# Fitting an antibody to a helical site on nitrate reductase

A single tryptophan sits among acidic and small side chains at a largely helical site on a nitrate reductase from Alphaproteobacteria. The sequence shown may be just one domain of this target.

Target: MKNLFARRAAPGRAAEVKAWVIQHLALTDDDLVTVAELACHEPGCPPVETVVTVHGSDGSRRTWCVHRALADIDEGDVTTALSGD

The binder is an antibody Fv with a heavy chain (HC) and a light chain (LC).

Starting design: VH: DVQLQESGPSLVKPSQTLSLTCSVTGDSRKIHLWSWIRKFPGNRLEYMGYVLSDGDTFYNPSLKSRISITRDTSKNQYYLDLNSVTTEDTATYYCANLSNGYWGQGTLVTVSA VL: DIVLTQSPATLSVTPGNSVSLSCRASQSVRNSLHWYQQKSHESPRLLIKFASTSLSGIPSRFSGSGSGTDFTLSINSVETEDFGMYFCQQSSSSPYTFGGGTKLEIK

Backbone model:
Amino acid sequence: MKNLFARRAAPGRAAEVKAWVIQHLALTDDDLVTVAELACHEPGCPPVETVVTVHGSDGSRRTWCVHRALADIDEGDVTTALSGD
Amino acid sequence: DVQLQESGPSLVKPSQTLSLTCSVTGDSRKIHLWSWIRKFPGNRLEYMGYVLSDGDTFYNPSLKSRISITRDTSKNQYYLDLNSVTTEDTATYYCANLSNGYWGQGTLVTVSA
Amino acid sequence: DIVLTQSPATLSVTPGNSVSLSCRASQSVRNSLHWYQQKSHESPRLLIKFASTSLSGIPSRFSGSGSGTDFTLSINSVETEDFGMYFCQQSSSSPYTFGGGTKLEIK
């Protein structure tokens, strides 16, 4: 017997951010979204920030940095970051 | 044009499982996130949860172990199961994609003996 | 859960007059606050996203304002087709929550 161990239960804030990215960008099953919390060294940035990367099925790669810790991020923060500066 | 249609029984007895289907047609670009929302008598709306095309889910903690949302991407269908219903689960049930403002027509489910 | 409190519960207005509907959140939702209209026997219709961004096709008489905890939907020169229920909804914290609604009715 084998268990499917990945992310079966609500995995918390990262899954919500991924869902918002998928919806806002109208992504398909062929696209890969990763959400990570990384140290931020930029002036005016909190100690950690949320980084979203989309690997498109066409081989493209796009990355957005949201100056907000994953625990504090909301849908508006994500949408604003994905829409441009 | 994206269209959403809920289907399933309109009457369910207490202690049974309420099972509904959301059928999606007309979407040339597949939408990845599908939600279930219900509206109680008295106009109170409750967000129930979502399922992503890859199978990941979120459930409102108020519904915890009673709710299951699943999908069949080959049929473009999304399913709601709500276990152990009571008369307090009587509501109009909607499937939706909130980001784009797409909602089904809603289906009234009455829980009664 | 974030509680959204809408006031008034019922708002009676003569067509042609302007109104404002209030939504107050129990904690900051920043700008992740959205407004819906629902007429009898219809599905909710999204009017405003992110406090103030109107969706395409929404009449210009609808506008939203506010941030944090206090939000307002304004309807300039109410028309007869505007009568119905109005709900606010937040997407700042899980689970998403809806306000209790304001019924807009003819005076």

Numbering runs sequentially along each chain, and residues without an HC or LC label are the target's. All structures and binding effects here are computed, and none has been tested experimentally.

## Design 1

Q: Does HC Y50K with LC R30E/S92D/S93Q push predicted affinity up or down?

A: Down, with no reliable pose. In the starting design, LC R30 in CDR-L1 forms salt bridges with D74 and D77, and LC S92 in CDR-L3 hydrogen-bonds to D74. Acids at both positions probably repel this patch, though the other mutations may contribute.

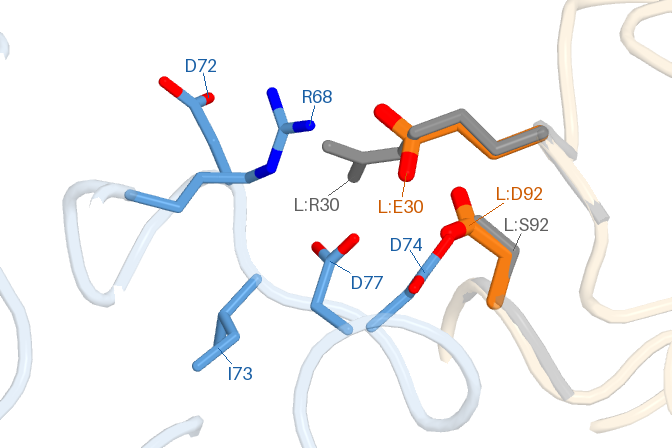
LC R30E/S92D laid onto the earlier pose near R68, D74 and D77, with old side chains gray, new ones orange and target residues blue. Only one of the repeated predictions is pictured each time, with dashes for its possible hydrogen bonds; the text follows the consensus of the predictions, so the two can differ.

## Design 2

Q: Say we engineer in LC S92H. Gain, loss, or no real change in predicted binding?

A: Gain. Histidine hydrogen-bonds to D74 and rests against it, as serine does, so the contacts leave the improvement unexplained. This becomes the best design so far.

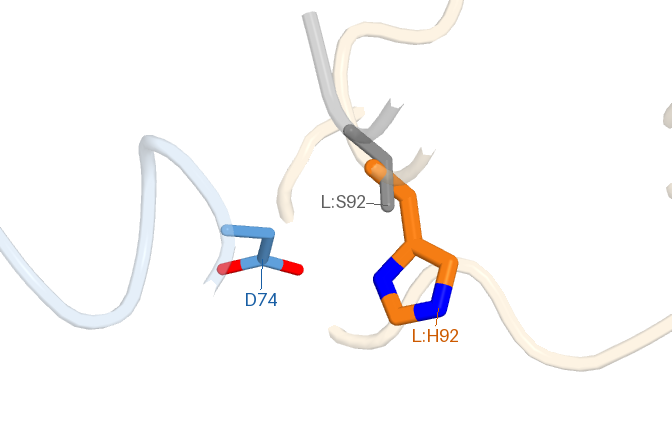
LC S92H beside D74.

## Design 3

Q: Is HC L33I with LC S32N a stronger predicted binder than the best design so far?

A: No, weaker. In CDR-H1, HC I33 still touches A19 but loses the backbone hydrogen bond to Q23. In CDR-L1, LC N32 keeps serine's bonds to D74 and the G76 backbone and adds packing against D74. Either mutation could be responsible.

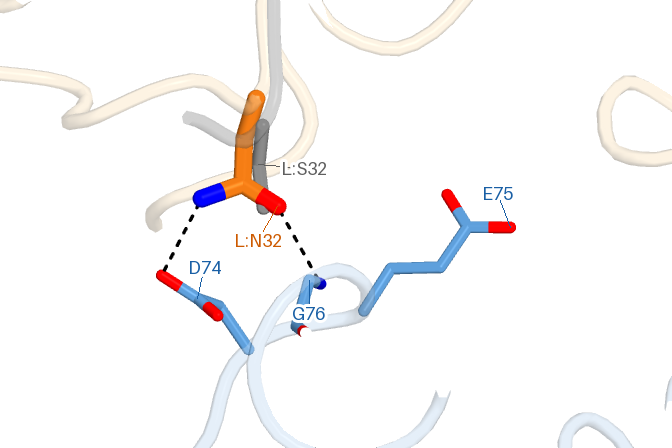
LC S32N near D74, E75 and G76.

## Design 4

Q: Is HC Y50G with LC S32T expected to increase affinity?

A: No, a decrease is expected. Glycine removes a CDR-H2 ring that lies against E16. Threonine keeps the D74 bond and touches E75, but loses the G76 bond. HC N97 also releases Q23, and new salt bridges to K18 evidently fail to compensate.

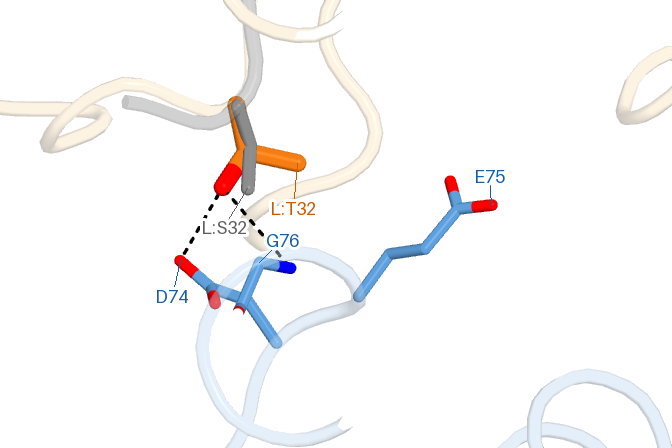
LC S32T near D74, E75 and G76.

## Design 5

Q: Would HC D56T with LC K49Y be preferred over the best design so far?

A: No, it is predicted to bind far worse and finds no dependable pose. HC D56 only grazes A15, whereas the framework residue LC K49 forms a salt bridge with E75. Losing that charge pair is the likelier cause.

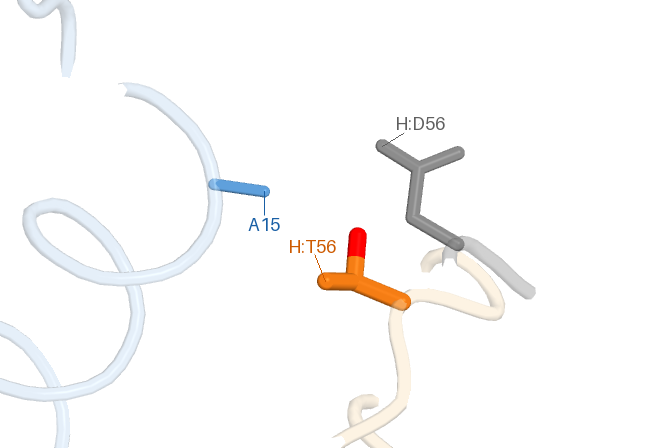
HC D56T near A15.

## Design 6

Q: Would LC S32L/Y96N be a gain or a loss for modelled binding?

A: A large loss, with an uncertain pose. Leucine's side chain cannot replace serine's hydrogen bonds to D74 and G76. Asparagine may be too short to reach E16, which LC Y96 in CDR-L3 hydrogen-bonds to in the best design so far.

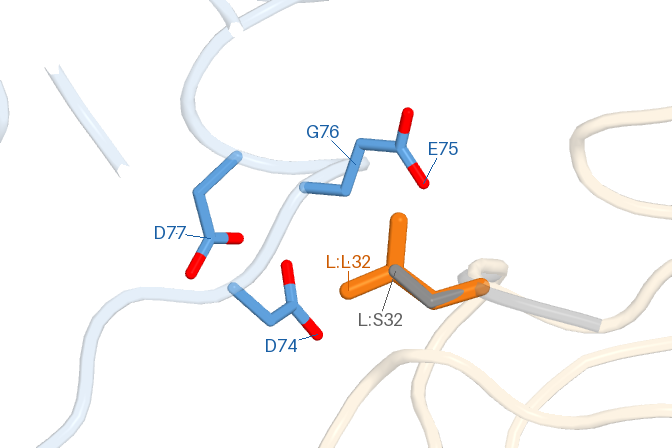
LC S32L laid onto the earlier pose near D74, E75, G76 and D77.

## Design 7

Q: Which way does HC H32M/S99E with LC F50A/Y96D move predicted affinity?

A: Sharply down, and no convincing pose emerges. HC S99 and LC Y96 hydrogen-bond to E75 and E16 respectively, so both new acids probably face like charges. Alanine also removes the LC F50 ring covering E75, G76 and T79, while methionine replaces a histidine lying against I22. No single mutation can be blamed.

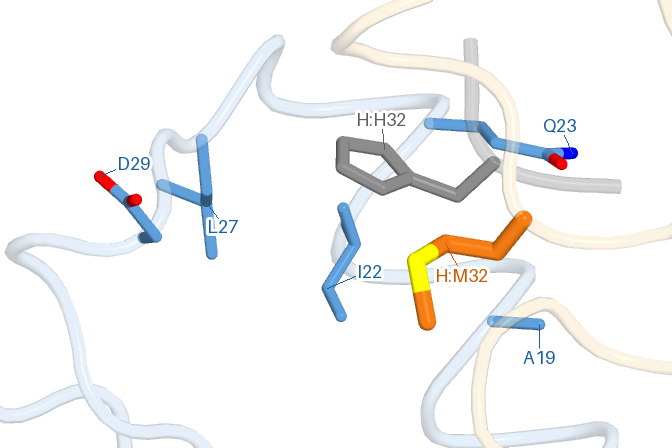
HC H32M near A19, I22, Q23 and L27.

## Design 8

Q: Suppose we introduce HC L33I/S99Q. Gain, loss, or no real change in modelled binding?

A: Gain. HC I33 keeps the A19 contact and the backbone bond to Q23, and now packs against Q23 too. In CDR-H3, the longer HC Q99 reaches Q23 while preserving the hydrogen bond to E75. The HC K30 backbone also bonds to Q23. A closer fit around this glutamine plausibly helps, and both mutations carry forward.

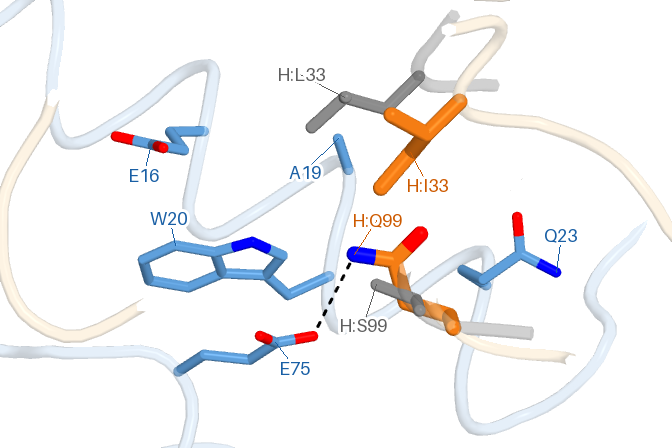
HC L33I/S99Q near A19, W20, Q23 and E75.

## Design 9

Q: Is LC S32N alone a stronger predicted binder than the best design so far?

A: No, much weaker. Asparagine keeps the bonds to D74 and G76, but the pose shifts and HC Q99 loses E75, while HC D54 picks up K18. With these neighbours, the larger side chain seems to disturb the wider interface.

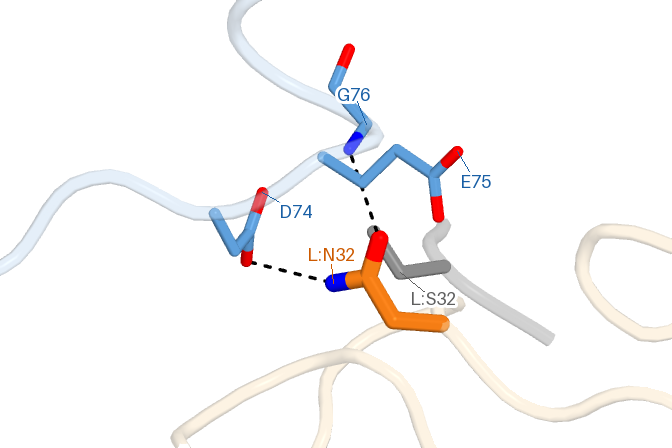
LC S32N beside D74, E75 and G76.

## Design 10

Q: Is HC Y50E expected to raise affinity?

A: No, it is expected to lower it. Tyrosine brushes E16, and glutamate puts a negative charge next to that acid. Repulsion probably outweighs the new packing of HC F58 against G12 and E16.

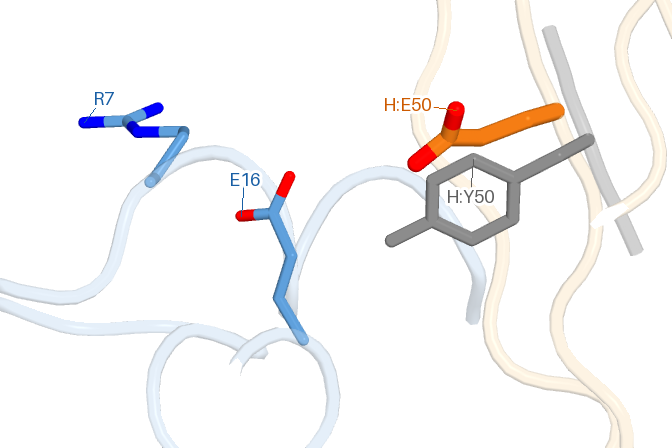
HC Y50E near R7 and E16.

## Design 11

Q: Would HC K30S be preferred over the best design so far?

A: No, neither is predicted to bind better. The backbone bond to Q23 fades to a glancing contact, which suggests it is dispensable. Lysine stays.

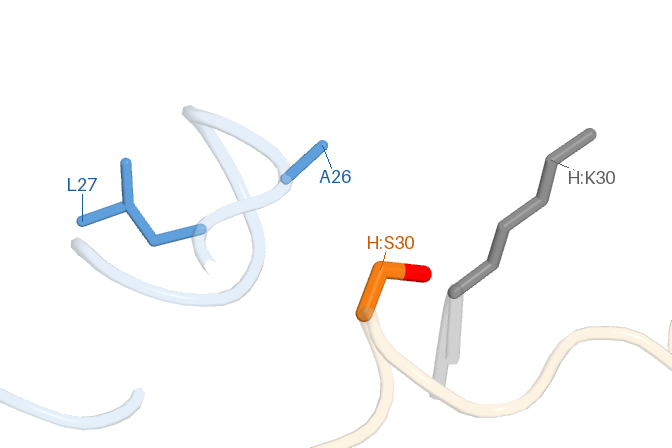
HC K30S near A26 and L27.

## Design 12

Q: Would LC R30M/H92R be a gain or a loss for predicted binding?

A: A large loss. LC R92 gains a salt bridge with D74, but methionine gives up those of LC R30 with D72, D74 and D77. The pose shifts, breaking the bonds from LC S32 to G76 and LC S91 to E75. Relocating the positive charge apparently cannot replace that network.

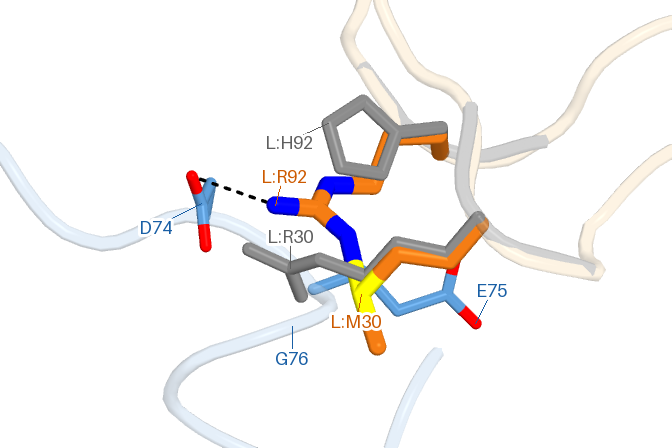
LC R30M/H92R near D74, E75 and G76, with the old binder laid onto the new pose.

## Design 13

Q: Does HC I31P/H32G/I33L with LC S32N send predicted affinity up or down?

A: Far down. HC H32 packs against I22 and Q23 and bonds to the L27 backbone, whereas glycine merely skims I22. HC positions 30, 32 and 33 all lose their backbone bonds to Q23, perhaps because proline and glycine reshape the loop. LC N32 keeps its local bonds, but HC Q99 again loses E75.

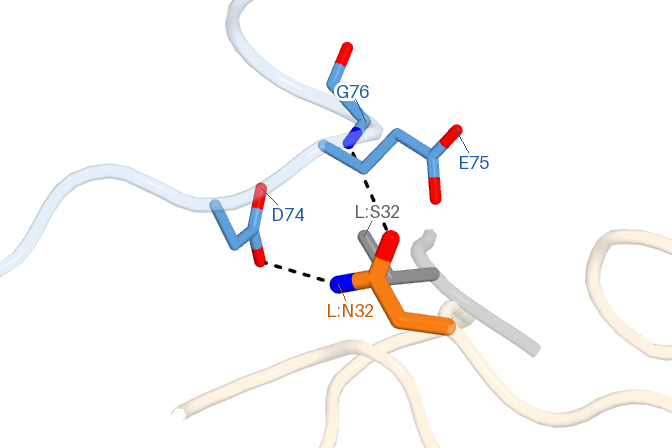
LC S32N with D74, E75 and G76.

## Design 14

Q: Say we make HC I33Y with LC Y96R. Gain, loss, or no real change in computed binding?

A: A large loss. HC Y33 still contacts A19 and bonds to Q23, but the pose moves, and HC K30 and HC H32 lose their backbone bonds to Q23. LC R96 gives up the E16 bond without forming a salt bridge, and HC Q99 releases E75. The bulkier ring, the arginine or both may fit poorly.

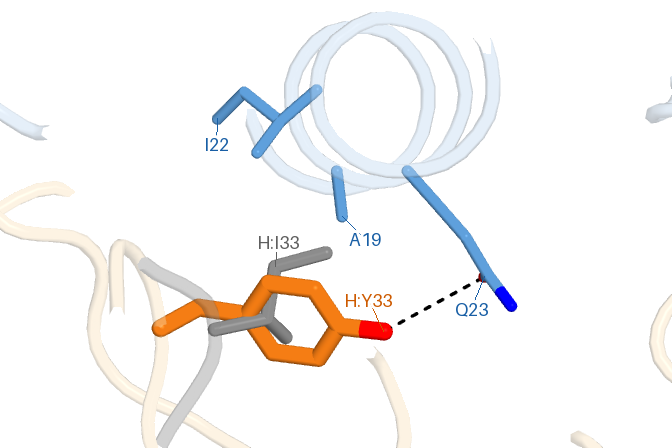
HC I33Y near A19, I22 and Q23, with the old binder laid onto the new pose.

## Design 15

Q: Is HC H32V/D56I with LC S32N/S91R a stronger predicted binder than the best design so far?

A: Yes, stronger. LC R91 turns a hydrogen bond with E75 into a salt bridge. HC V32 gives up I22 and L27 but packs against A19 and Q23, keeping its backbone bond. HC I56 hardly touches the target, and LC N32 now only packs against D74. Elsewhere, HC Y50 bonds to E16 and HC Q99 to Q23.

The salt bridge is a plausible contributor, though its effect is not isolated. All four mutations carry forward, including the asparagine that is unfavorable alone in design 9.

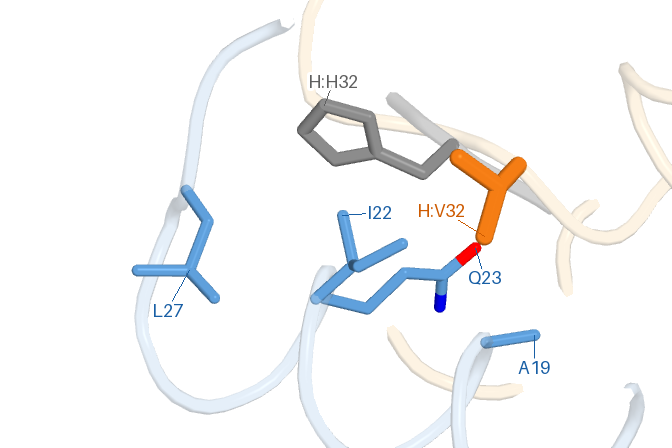
HC H32V near A19, I22, Q23 and L27.

## Design 16

Q: Is HC R29V expected to increase affinity?

A: No, little change is expected. Neither side chain at this CDR-H1 position makes steady target contact, although HC I33 loses its packing against Q23. Arginine stays.

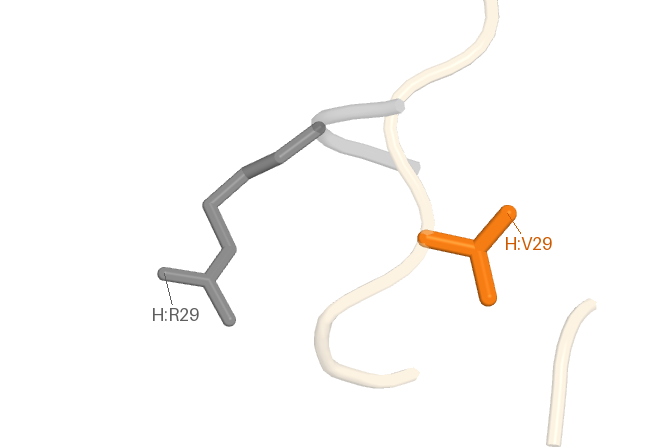
HC R29V, with the old binder laid onto the new pose and no target residue close enough to draw.

## Design 17

Q: Would LC S54R be preferred over the best design so far?

A: No, the two are predicted to bind about equally. Neither residue at this CDR-L2 position engages the target, so the added charge probably has no partner. Serine stays.

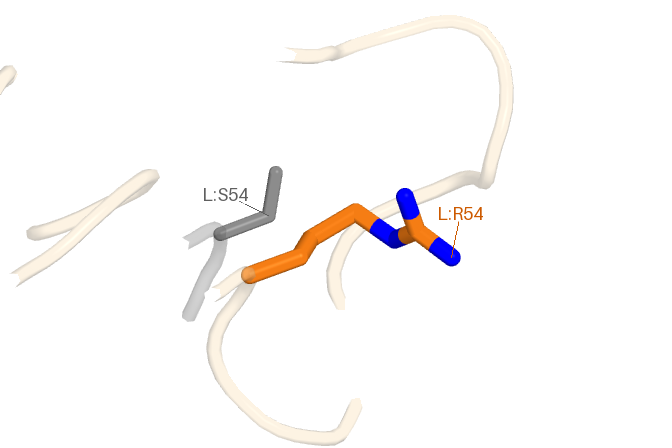
LC S54R, with no target residue close enough to draw.

## What this target wants

Design 15 is the overall best, with a confidently modelled interface and far better predicted binding than the start. It carries HC H32V/L33I/D56I/S99Q and LC S32N/S91R/S92H.

Final design: VH: DVQLQESGPSLVKPSQTLSLTCSVTGDSRKIVIWSWIRKFPGNRLEYMGYVLSDGITFYNPSLKSRISITRDTSKNQYYLDLNSVTTEDTATYYCANLQNGYWGQGTLVTVSA VL: DIVLTQSPATLSVTPGNSVSLSCRASQSVRNNLHWYQQKSHESPRLLIKFASTSLSGIPSRFSGSGSGTDFTLSINSVETEDFGMYFCQQRHSSPYTFGGGTKLEIK

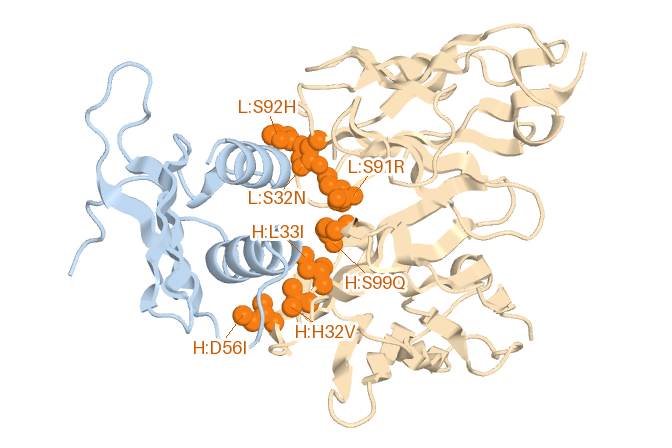
The whole final complex, with the target pale blue, the binder pale orange and side chains that differ from the start as orange spheres.

At the acidic patch, the predictions favor positive charges and hydrogen-bond donors: LC R30 against D74 and D77, LC R91 against E75, and LC H92 against D74. LC F50 adds an aromatic cover over E75, G76 and T79, and LC K49 appears worth keeping.

Around A19 and Q23, they favor compact hydrophobic side chains at HC 32 and 33, whose backbones bond to Q23. Amides complete this region, with HC N97 bonding to Q23 and HC Q99 linking Q23 to E75. At E16, they favor tyrosines at HC 50 and LC 96.

They disfavor acids facing E16 or the acidic patch, and combinations that remove LC R30 or break the CDR-H1 backbone bonds at HC 32 and 33. LC 32 depends on its surroundings, so a mutation there is best judged together with the rest of the interface.